Scientist: The target is an Actinomycetes protein containing a translation elongation factor EFG/EF2 domain: MTEPRRFPPHPIRGVHVLRVPRGNCAPYINVTLDFEPAPEGFVFEAVDGVLDDWEWPEDVPSFLNHLVAGIEEELRHEDYGVVVATRAVLRHARAHQVDSGEYSFMLGGKYAVQEALGRAFGLTRRERGLH

The starting binder is a nanobody: EVQLVESGGGLVQPGGSLRLSCAASGRFFSSFYMGWFRQAPGQEREFVALITQDGSSTDYSDSAKGRFTISRDNAKNTVYLQMNSLKPEDTGVYFCAASFLRNLKAAYWGQGTQVTVSS

Predicted complex (target, then binder):
Amino acid sequence: MTEPRRFPPHPIRGVHVLRVPRGNCAPYINVTLDFEPAPEGFVFEAVDGVLDDWEWPEDVPSFLNHLVAGIEEELRHEDYGVVVATRAVLRHARAHQVDSGEYSFMLGGKYAVQEALGRAFGLTRRERGLH
Amino acid sequence: EVQLVESGGGLVQPGGSLRLSCAASGRFFSSFYMGWFRQAPGQEREFVALITQDGSSTDYSDSAKGRFTISRDNAKNTVYLQMNSLKPEDTGVYFCAASFLRNLKAAYWGQGTQVTVSS
């Protein structure tokens, strides 16, 4: 009987997702996350000052909510087969008025998980479009 | 998304008590810092109380210390404000706030509940 792998097996820090638009309809993404072992389940928090570099008004909590949803949805994707025991910590985030939104933050969360899984286990999802 | 609905406001005499509730819908309640703010007519919203995600730590404004108690029930997605020894100065609309940030920036806000302390 194979024990399921817990994610993360050790702290994975400084996961930086940076996407800079190079054409129309490309999202701007700039987030930095740490992933730390938790006793069970999924916990999210953000450090103080995480919004200091935003060019967007700080009154838009939906961007952070979508980031968190993207992280949790990606972690729980059945293709990875991991036990989610994760504390995700947002260290830095930046948004642009035109190129950032709910979808760009959700994608940032998903991409950060994909990078972290690669660092932890070499896991990859099957290739997906960036859109 | 998250919606916050405050209740429990009303008219009370000085020295009385009220218990406010804030019911949250949506995801990630246990990851939110929760807070109470109040606003008197013609004034800016002012901080009243904060509670951490797991309820292990609280913070209060100087005017609330010793009289108000913030608490939360994560199983019911609800945060409370017990207000004792109410004074006319406590009159205002009380708002619940939920944020992933301890400083309550980028918060979801409720619509508020009116508290009136008057003879």

Where do they meet?

Colleague: The site combines a target strand region, Phe42 to Asp48, and nearby loop residues with a helical face running from Pro57 to Arg76. Nanobody numbering is sequential along the chain. Every structure and effect here is a computed prediction, with no experiment to confirm it. Each step mutates the parent sequence, meaning the best binder so far, and is compared with it.

Scientist: Take F100I. In the binder's CDR3, Phe100 rests against target Phe44, Leu64, Asn65 and Val68. Is the mutation expected to increase affinity?

Colleague: No, a large decrease is expected, and the variant has no reliable modelled pose. The phenyl ring probably bridges strand and helix in a way that the shorter, branched isoleucine cannot.

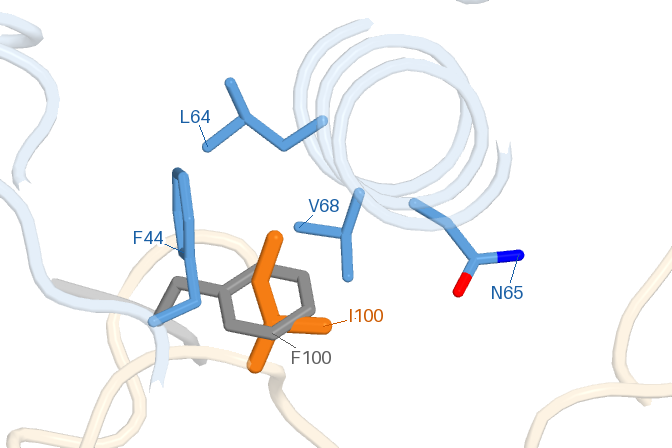
F100I beside target Phe44, Leu64, Asn65 and Val68, with the old side chain gray, the new one orange and target residues blue. Each close-up shows one of several predicted models, with close polar atoms joined by dashes; the text counts only contacts that most of the models share.

Scientist: Also in CDR3, Ala106 touches target Pro61. Does A106L leave binding intact?

Colleague: Yes, and it improves predicted binding, so Leu106 enters the parent sequence. The leucine meets target Leu51, Asp59 and Leu64, likely covering greasy surface beyond the reach of alanine's methyl group.

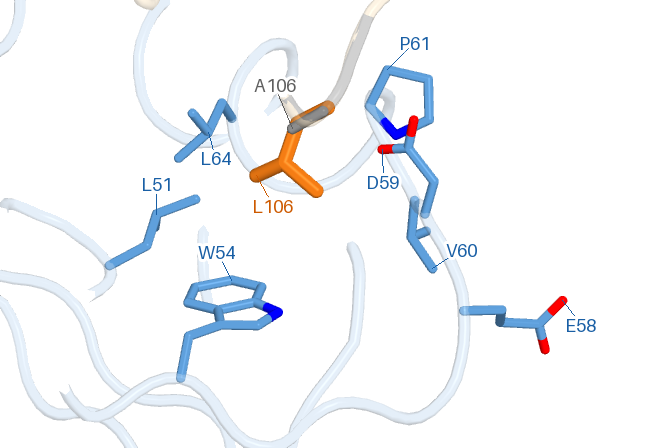
A106L with target Leu51, Trp54, Glu58, Asp59, Val60, Pro61 and Leu64.

Scientist: Ser31 in CDR1 lies against target Phe44 and hydrogen bonds to its backbone. True or false: the S31W variant binds less tightly than the parent sequence.

Colleague: True, it is predicted to bind far less tightly, and no dependable pose emerges. Tryptophan removes the hydroxyl and probably adds too much bulk for a spot so close to the target's backbone.

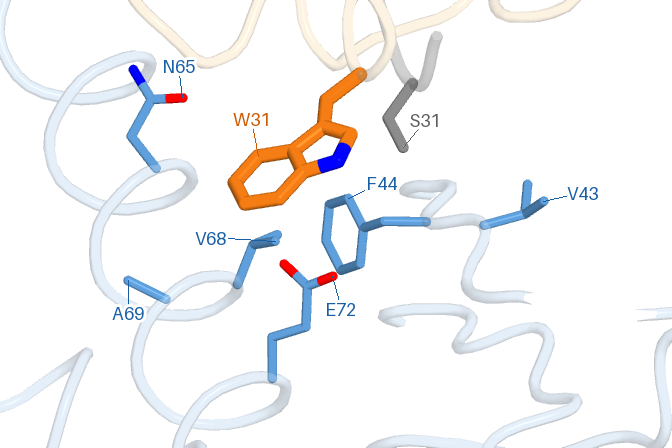
S31W with target Val43, Phe44, Asn65, Val68, Ala69 and Glu72.

Scientist: Its neighbor Phe32 only grazes target Asn65. Should F32L raise affinity?

Colleague: No, a decrease is expected. Leu32 makes no consistent contact with the target. So faint an original contact hardly explains the loss; the ring may help support the binder's own loops.

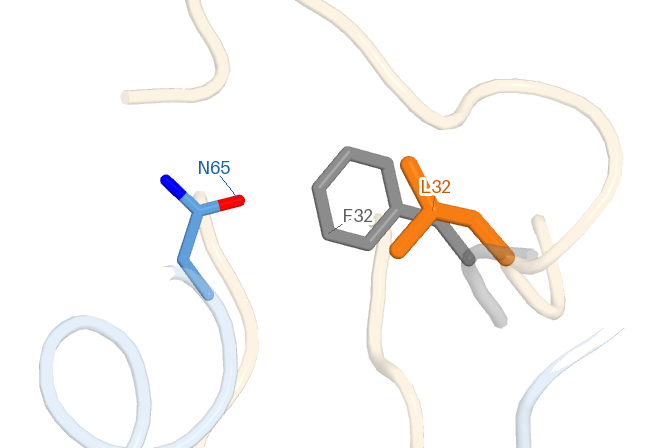
F32L near target Asn65.

Scientist: With Leu106 in place, Phe100 still meets target Phe44, Leu64, Asn65 and Val68. Does binding survive F100I in this background?

Colleague: No, predicted binding is severely impaired, and again the complex cannot be modelled with confidence. The gain at position 106 apparently does not make up for losing the ring.

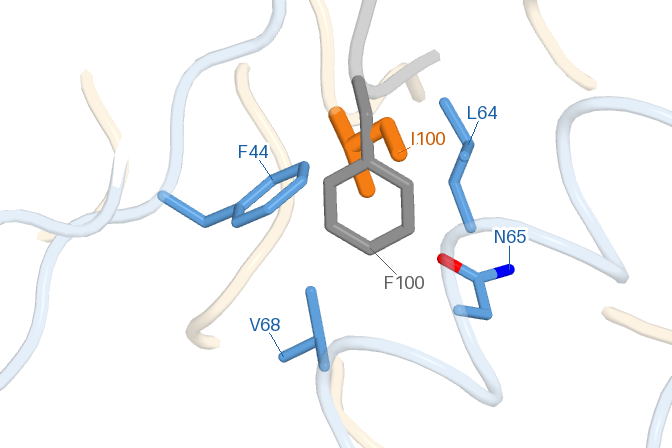
F100I in the Leu106 background, with target Phe44, Leu64, Asn65 and Val68.

Scientist: Phe28 in CDR1 lies along the target helix at Asn65, Val68, Ala69 and Glu72. True or false: F28I weakens binding.

Colleague: True, the predicted loss is large. Ile28 keeps Asn65 and Val68 but no longer reaches Ala69 or Glu72, and binder Arg27 loses its salt bridge to Glu72. The broad ring seems both to cover the helix and to hold this part of the loop in position.

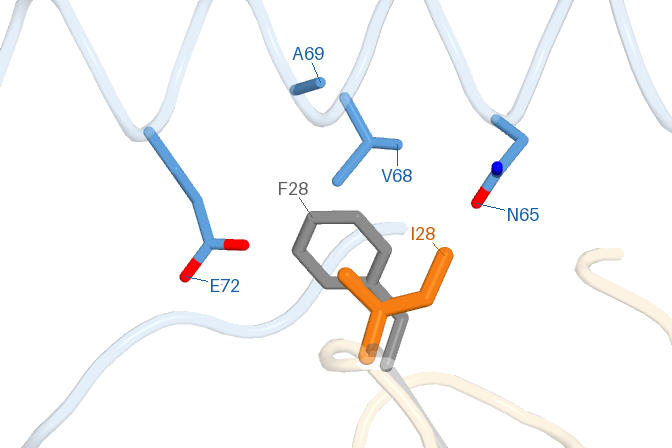
F28I with target Asn65, Val68, Ala69 and Glu72.

Scientist: What about F100M, putting a flexible chain where the ring meets target Phe44, Leu64, Asn65 and Val68? Is higher affinity expected?

Colleague: No, a steep drop is expected, with no trustworthy pose. Methionine is hydrophobic and unbranched, yet fares poorly like isoleucine. That suggests the patch needs the flat, rigid shape of an aromatic ring as well as greasiness.

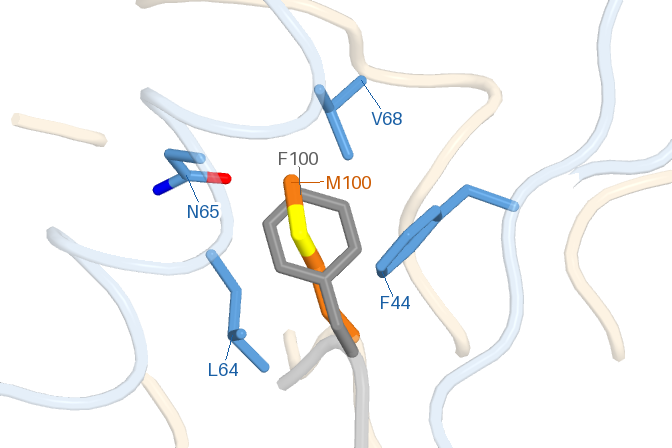
F100M with target Phe44, Leu64, Asn65 and Val68.

Scientist: Arg27 in CDR1 forms salt bridges with target Glu72 and Glu73. Does R27H leave binding intact?

Colleague: No, it badly impairs predicted binding, and the binder's placement becomes uncertain. Histidine is shorter and mostly neutral, but this result alone cannot separate the loss of charge from an awkward fit of its ring.

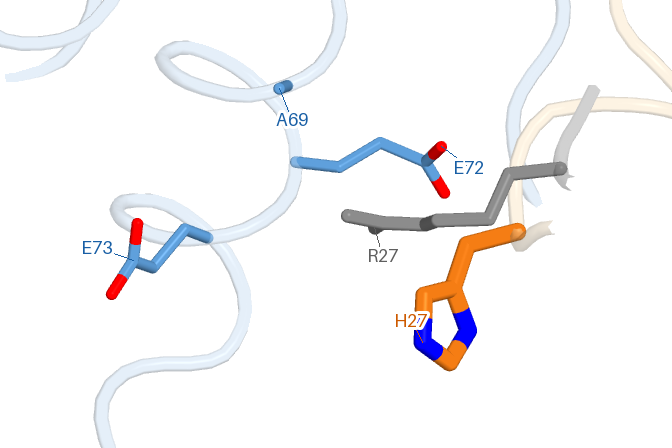
R27H with target Ala69, Glu72 and Glu73.

Scientist: Ala107 in CDR3 just brushes target Asp59 and Pro61. True or false: the A107L variant binds less tightly.

Colleague: True, much less tightly in the prediction. Leu107 only skims Pro61, while binder Asn103 gains contact with target Asp48, and binder Leu106 with Pro61. Those contacts do not explain the drop, though the extra bulk may push the loop into a less favorable shape.

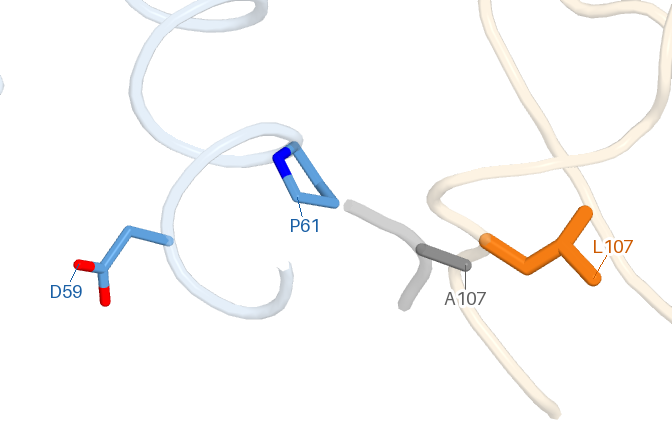
A107L with target Asp59 and Pro61.

Scientist: Leu101 in CDR3 nestles against target Val50, Leu51 and Leu64. Is L101I expected to increase affinity?

Colleague: Yes, an increase is expected, and Ile101 joins Leu106 in the parent sequence. It sits against target Ala46 and Asp48 instead. Isoleucine branches close to the backbone and favors extended conformations, which may suit a position alongside the target strand.

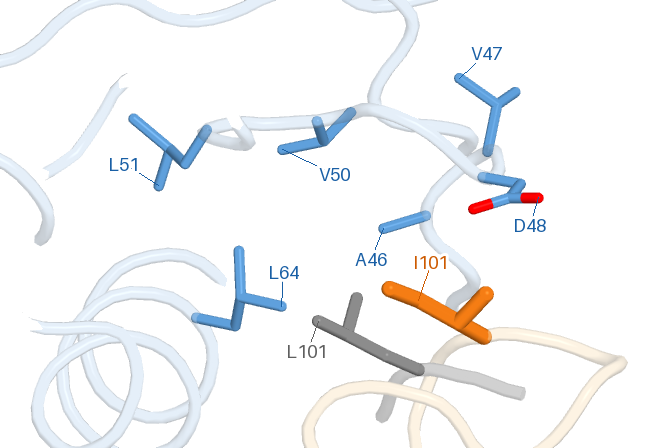
L101I with target Ala46, Val47, Asp48, Val50, Leu51 and Leu64.

Scientist: Further along CDR3, Asn103 hydrogen bonds to target Asp48. Does N103S preserve binding?

Colleague: Yes, and predicted binding improves, so Ser103 is carried forward too. It also hydrogen bonds to Asp48, so the contacts reveal no obvious cause. Perhaps the compact hydroxyl reaches the carboxylate with less strain.

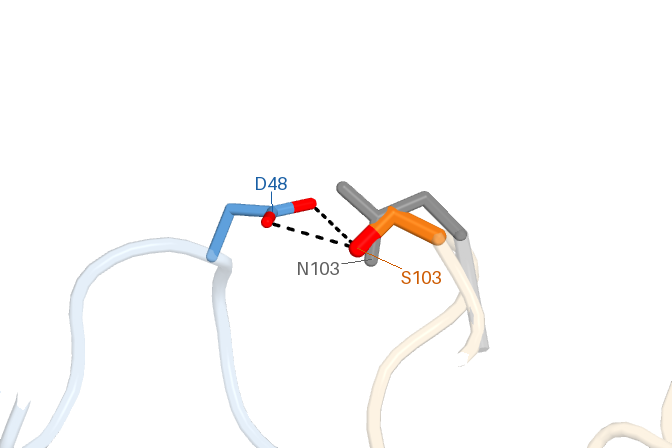
N103S with target Asp48.

Scientist: Arg27 pairs with target Glu72 and Glu73, and now also sits near the like-charged target Arg76. True or false: R27N loosens binding.

Colleague: False; predicted binding is roughly equal, and the parent sequence keeps arginine. Asn27 gives up the salt bridges and makes only glancing contact with target Asn65. Relief from Arg76 may offset the lost attraction. Positive charge thus looks dispensable here, so histidine's poor showing may reflect its shape or the earlier background.

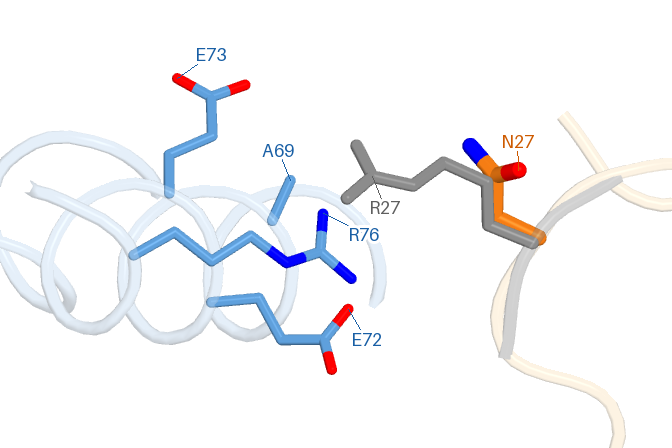
R27N with target Ala69, Glu72, Glu73 and Arg76.

Scientist: In the current parent sequence, Leu106 leans on target Pro57 and Val60. Should L106F strengthen binding?

Colleague: No, a large decrease is expected, and the variant finds no convincing pose. Since leucine beats both alanine and phenylalanine, this spot seems to reward a medium aliphatic chain while lacking the room or shape for a rigid ring.

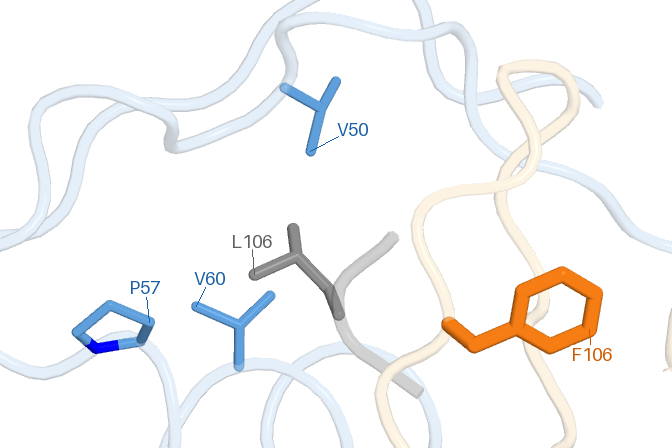
L106F laid onto the parent sequence's pose, with target Val50, Pro57 and Val60.

Scientist: Tyr33 in CDR1 rests against target Glu45 and hydrogen bonds to it. Does Y33R leave binding intact?

Colleague: No, it greatly impairs predicted binding. Arg33 does form a salt bridge with Glu45, as does binder Arg102, and Ile101 trades target Ala46 for Leu64. But binder Phe28 loses contact with target Glu72, and binder Lys105 loses its salt bridge to Asp48. The new charge pairs apparently come at the cost of a poorer fit across the interface.

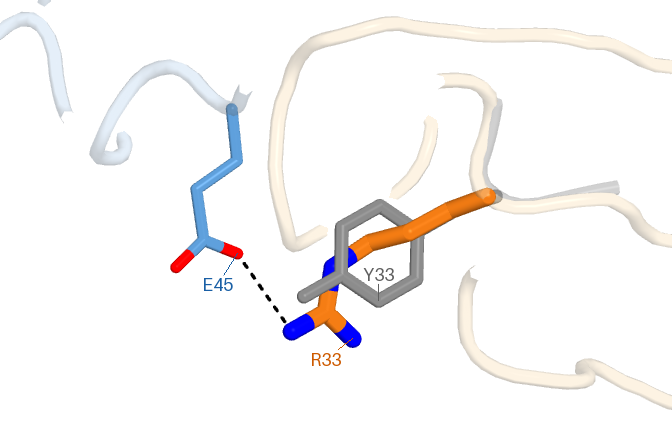
Y33R with target Glu45.

Scientist: Gln53 in CDR2 touches target Val43 and hydrogen bonds to the Phe44 backbone. True or false: the Q53H variant binds less tightly.

Colleague: True, weaker binding is predicted. His53 keeps the Val43 contact but loses the hydrogen bond, and binder Tyr33 no longer rests against Glu45. The stiff ring probably cannot place a polar group where glutamine's flexible arm does.

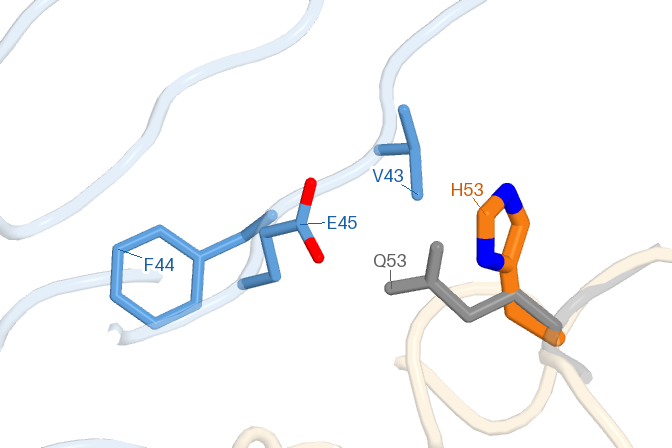
Q53H with target Val43, Phe44 and Glu45.

Scientist: Phe100 now has a backbone-to-backbone hydrogen bond with target Ala46, alongside its contacts with Phe44, Leu64, Asn65 and Val68. Is F100I expected to increase affinity here?

Colleague: No, a large decrease is expected, once more without a credible pose. Isoleucine could in principle make the same backbone bond, so the likely problem remains the missing ring.

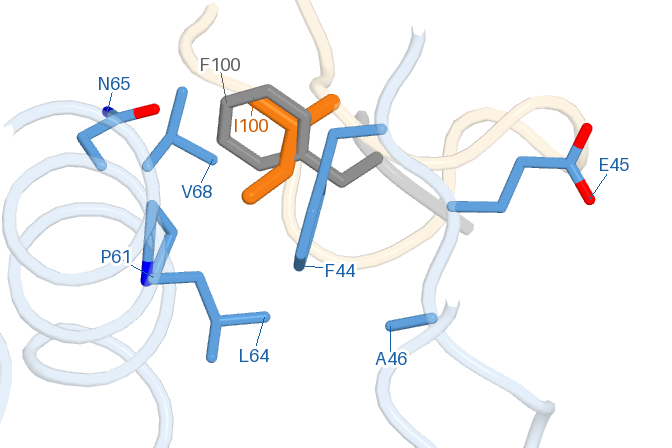
F100I with target Phe44, Glu45, Ala46, Pro61, Leu64, Asn65 and Val68.

Scientist: Q53N shortens the side chain that meets target Val43 and the Phe44 backbone, while keeping its amide. Does binding hold up?

Colleague: No, predicted binding is impaired. Asn53 still touches Val43 but hydrogen bonds to target Glu45 instead of Phe44. Both replacements at this position lose the bond to the backbone, which suggests that glutamine's reach matters.

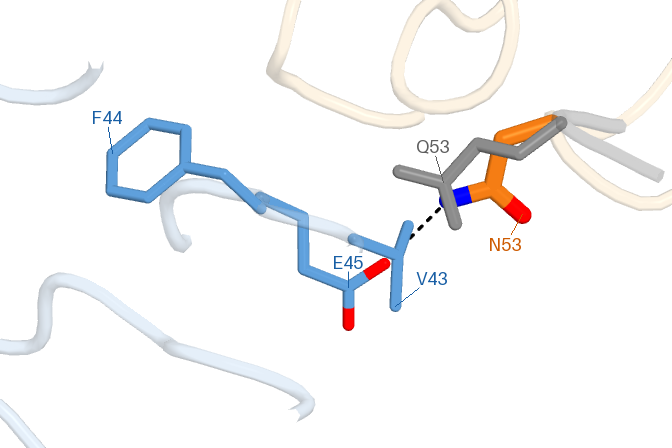
Q53N with target Val43, Phe44 and Glu45.

Scientist: Which design comes out best overall?

Colleague: The one carrying A106L, L101I and N103S, all in CDR3: EVQLVESGGGLVQPGGSLRLSCAASGRFFSSFYMGWFRQAPGQEREFVALITQDGSSTDYSDSAKGRFTISRDNAKNTVYLQMNSLKPEDTGVYFCAASFIRSLKLAYWGQGTQVTVSS

Its modelled interface is confident, and it is predicted to bind far better than the starting nanobody.

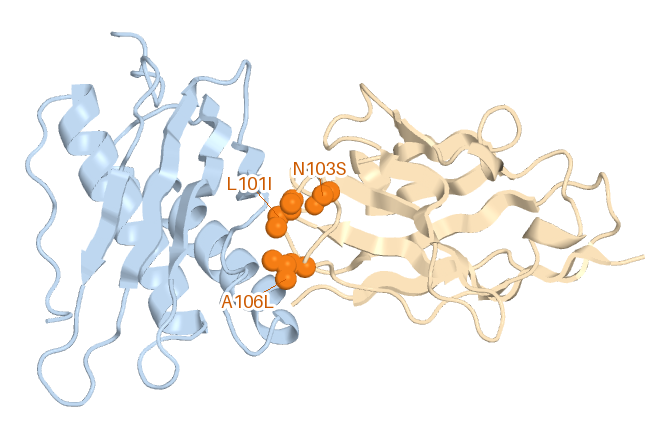
The whole final complex, with the target pale blue, the binder pale orange and the side chains that differ from the start as orange spheres.

Scientist: So what does this target want from a binder?

Colleague: The predictions favor aromatic rings at two anchors: binder Phe100, between target Phe44 and the helix, and binder Phe28, along that helix from Asn65 to Glu72. Along the target strand, they favor a small Ser31 and a long Gln53 bonding to the Phe44 backbone, Tyr33 at Glu45, a branched Ile101 by Ala46, and a compact Ser103 at Asp48. Leucine at 106 suits target Pro57 and Val60. Binder Lys105 and Tyr108 also engage target Asp48 and Pro61, respectively, though neither is tested by mutation. Position 27 accepts arginine or asparagine.

The predictions disfavor replacing the rings at 28, 32 or 100 with nonaromatic chains, adding bulk at 31 or 107, and placing phenylalanine at 106 or histidine at 27. They also disfavor giving up the backbone bond at 53, or trading Tyr33 for a salt bridge. Although this surface has many acidic residues, close shape matching appears to count for more than added positive charge.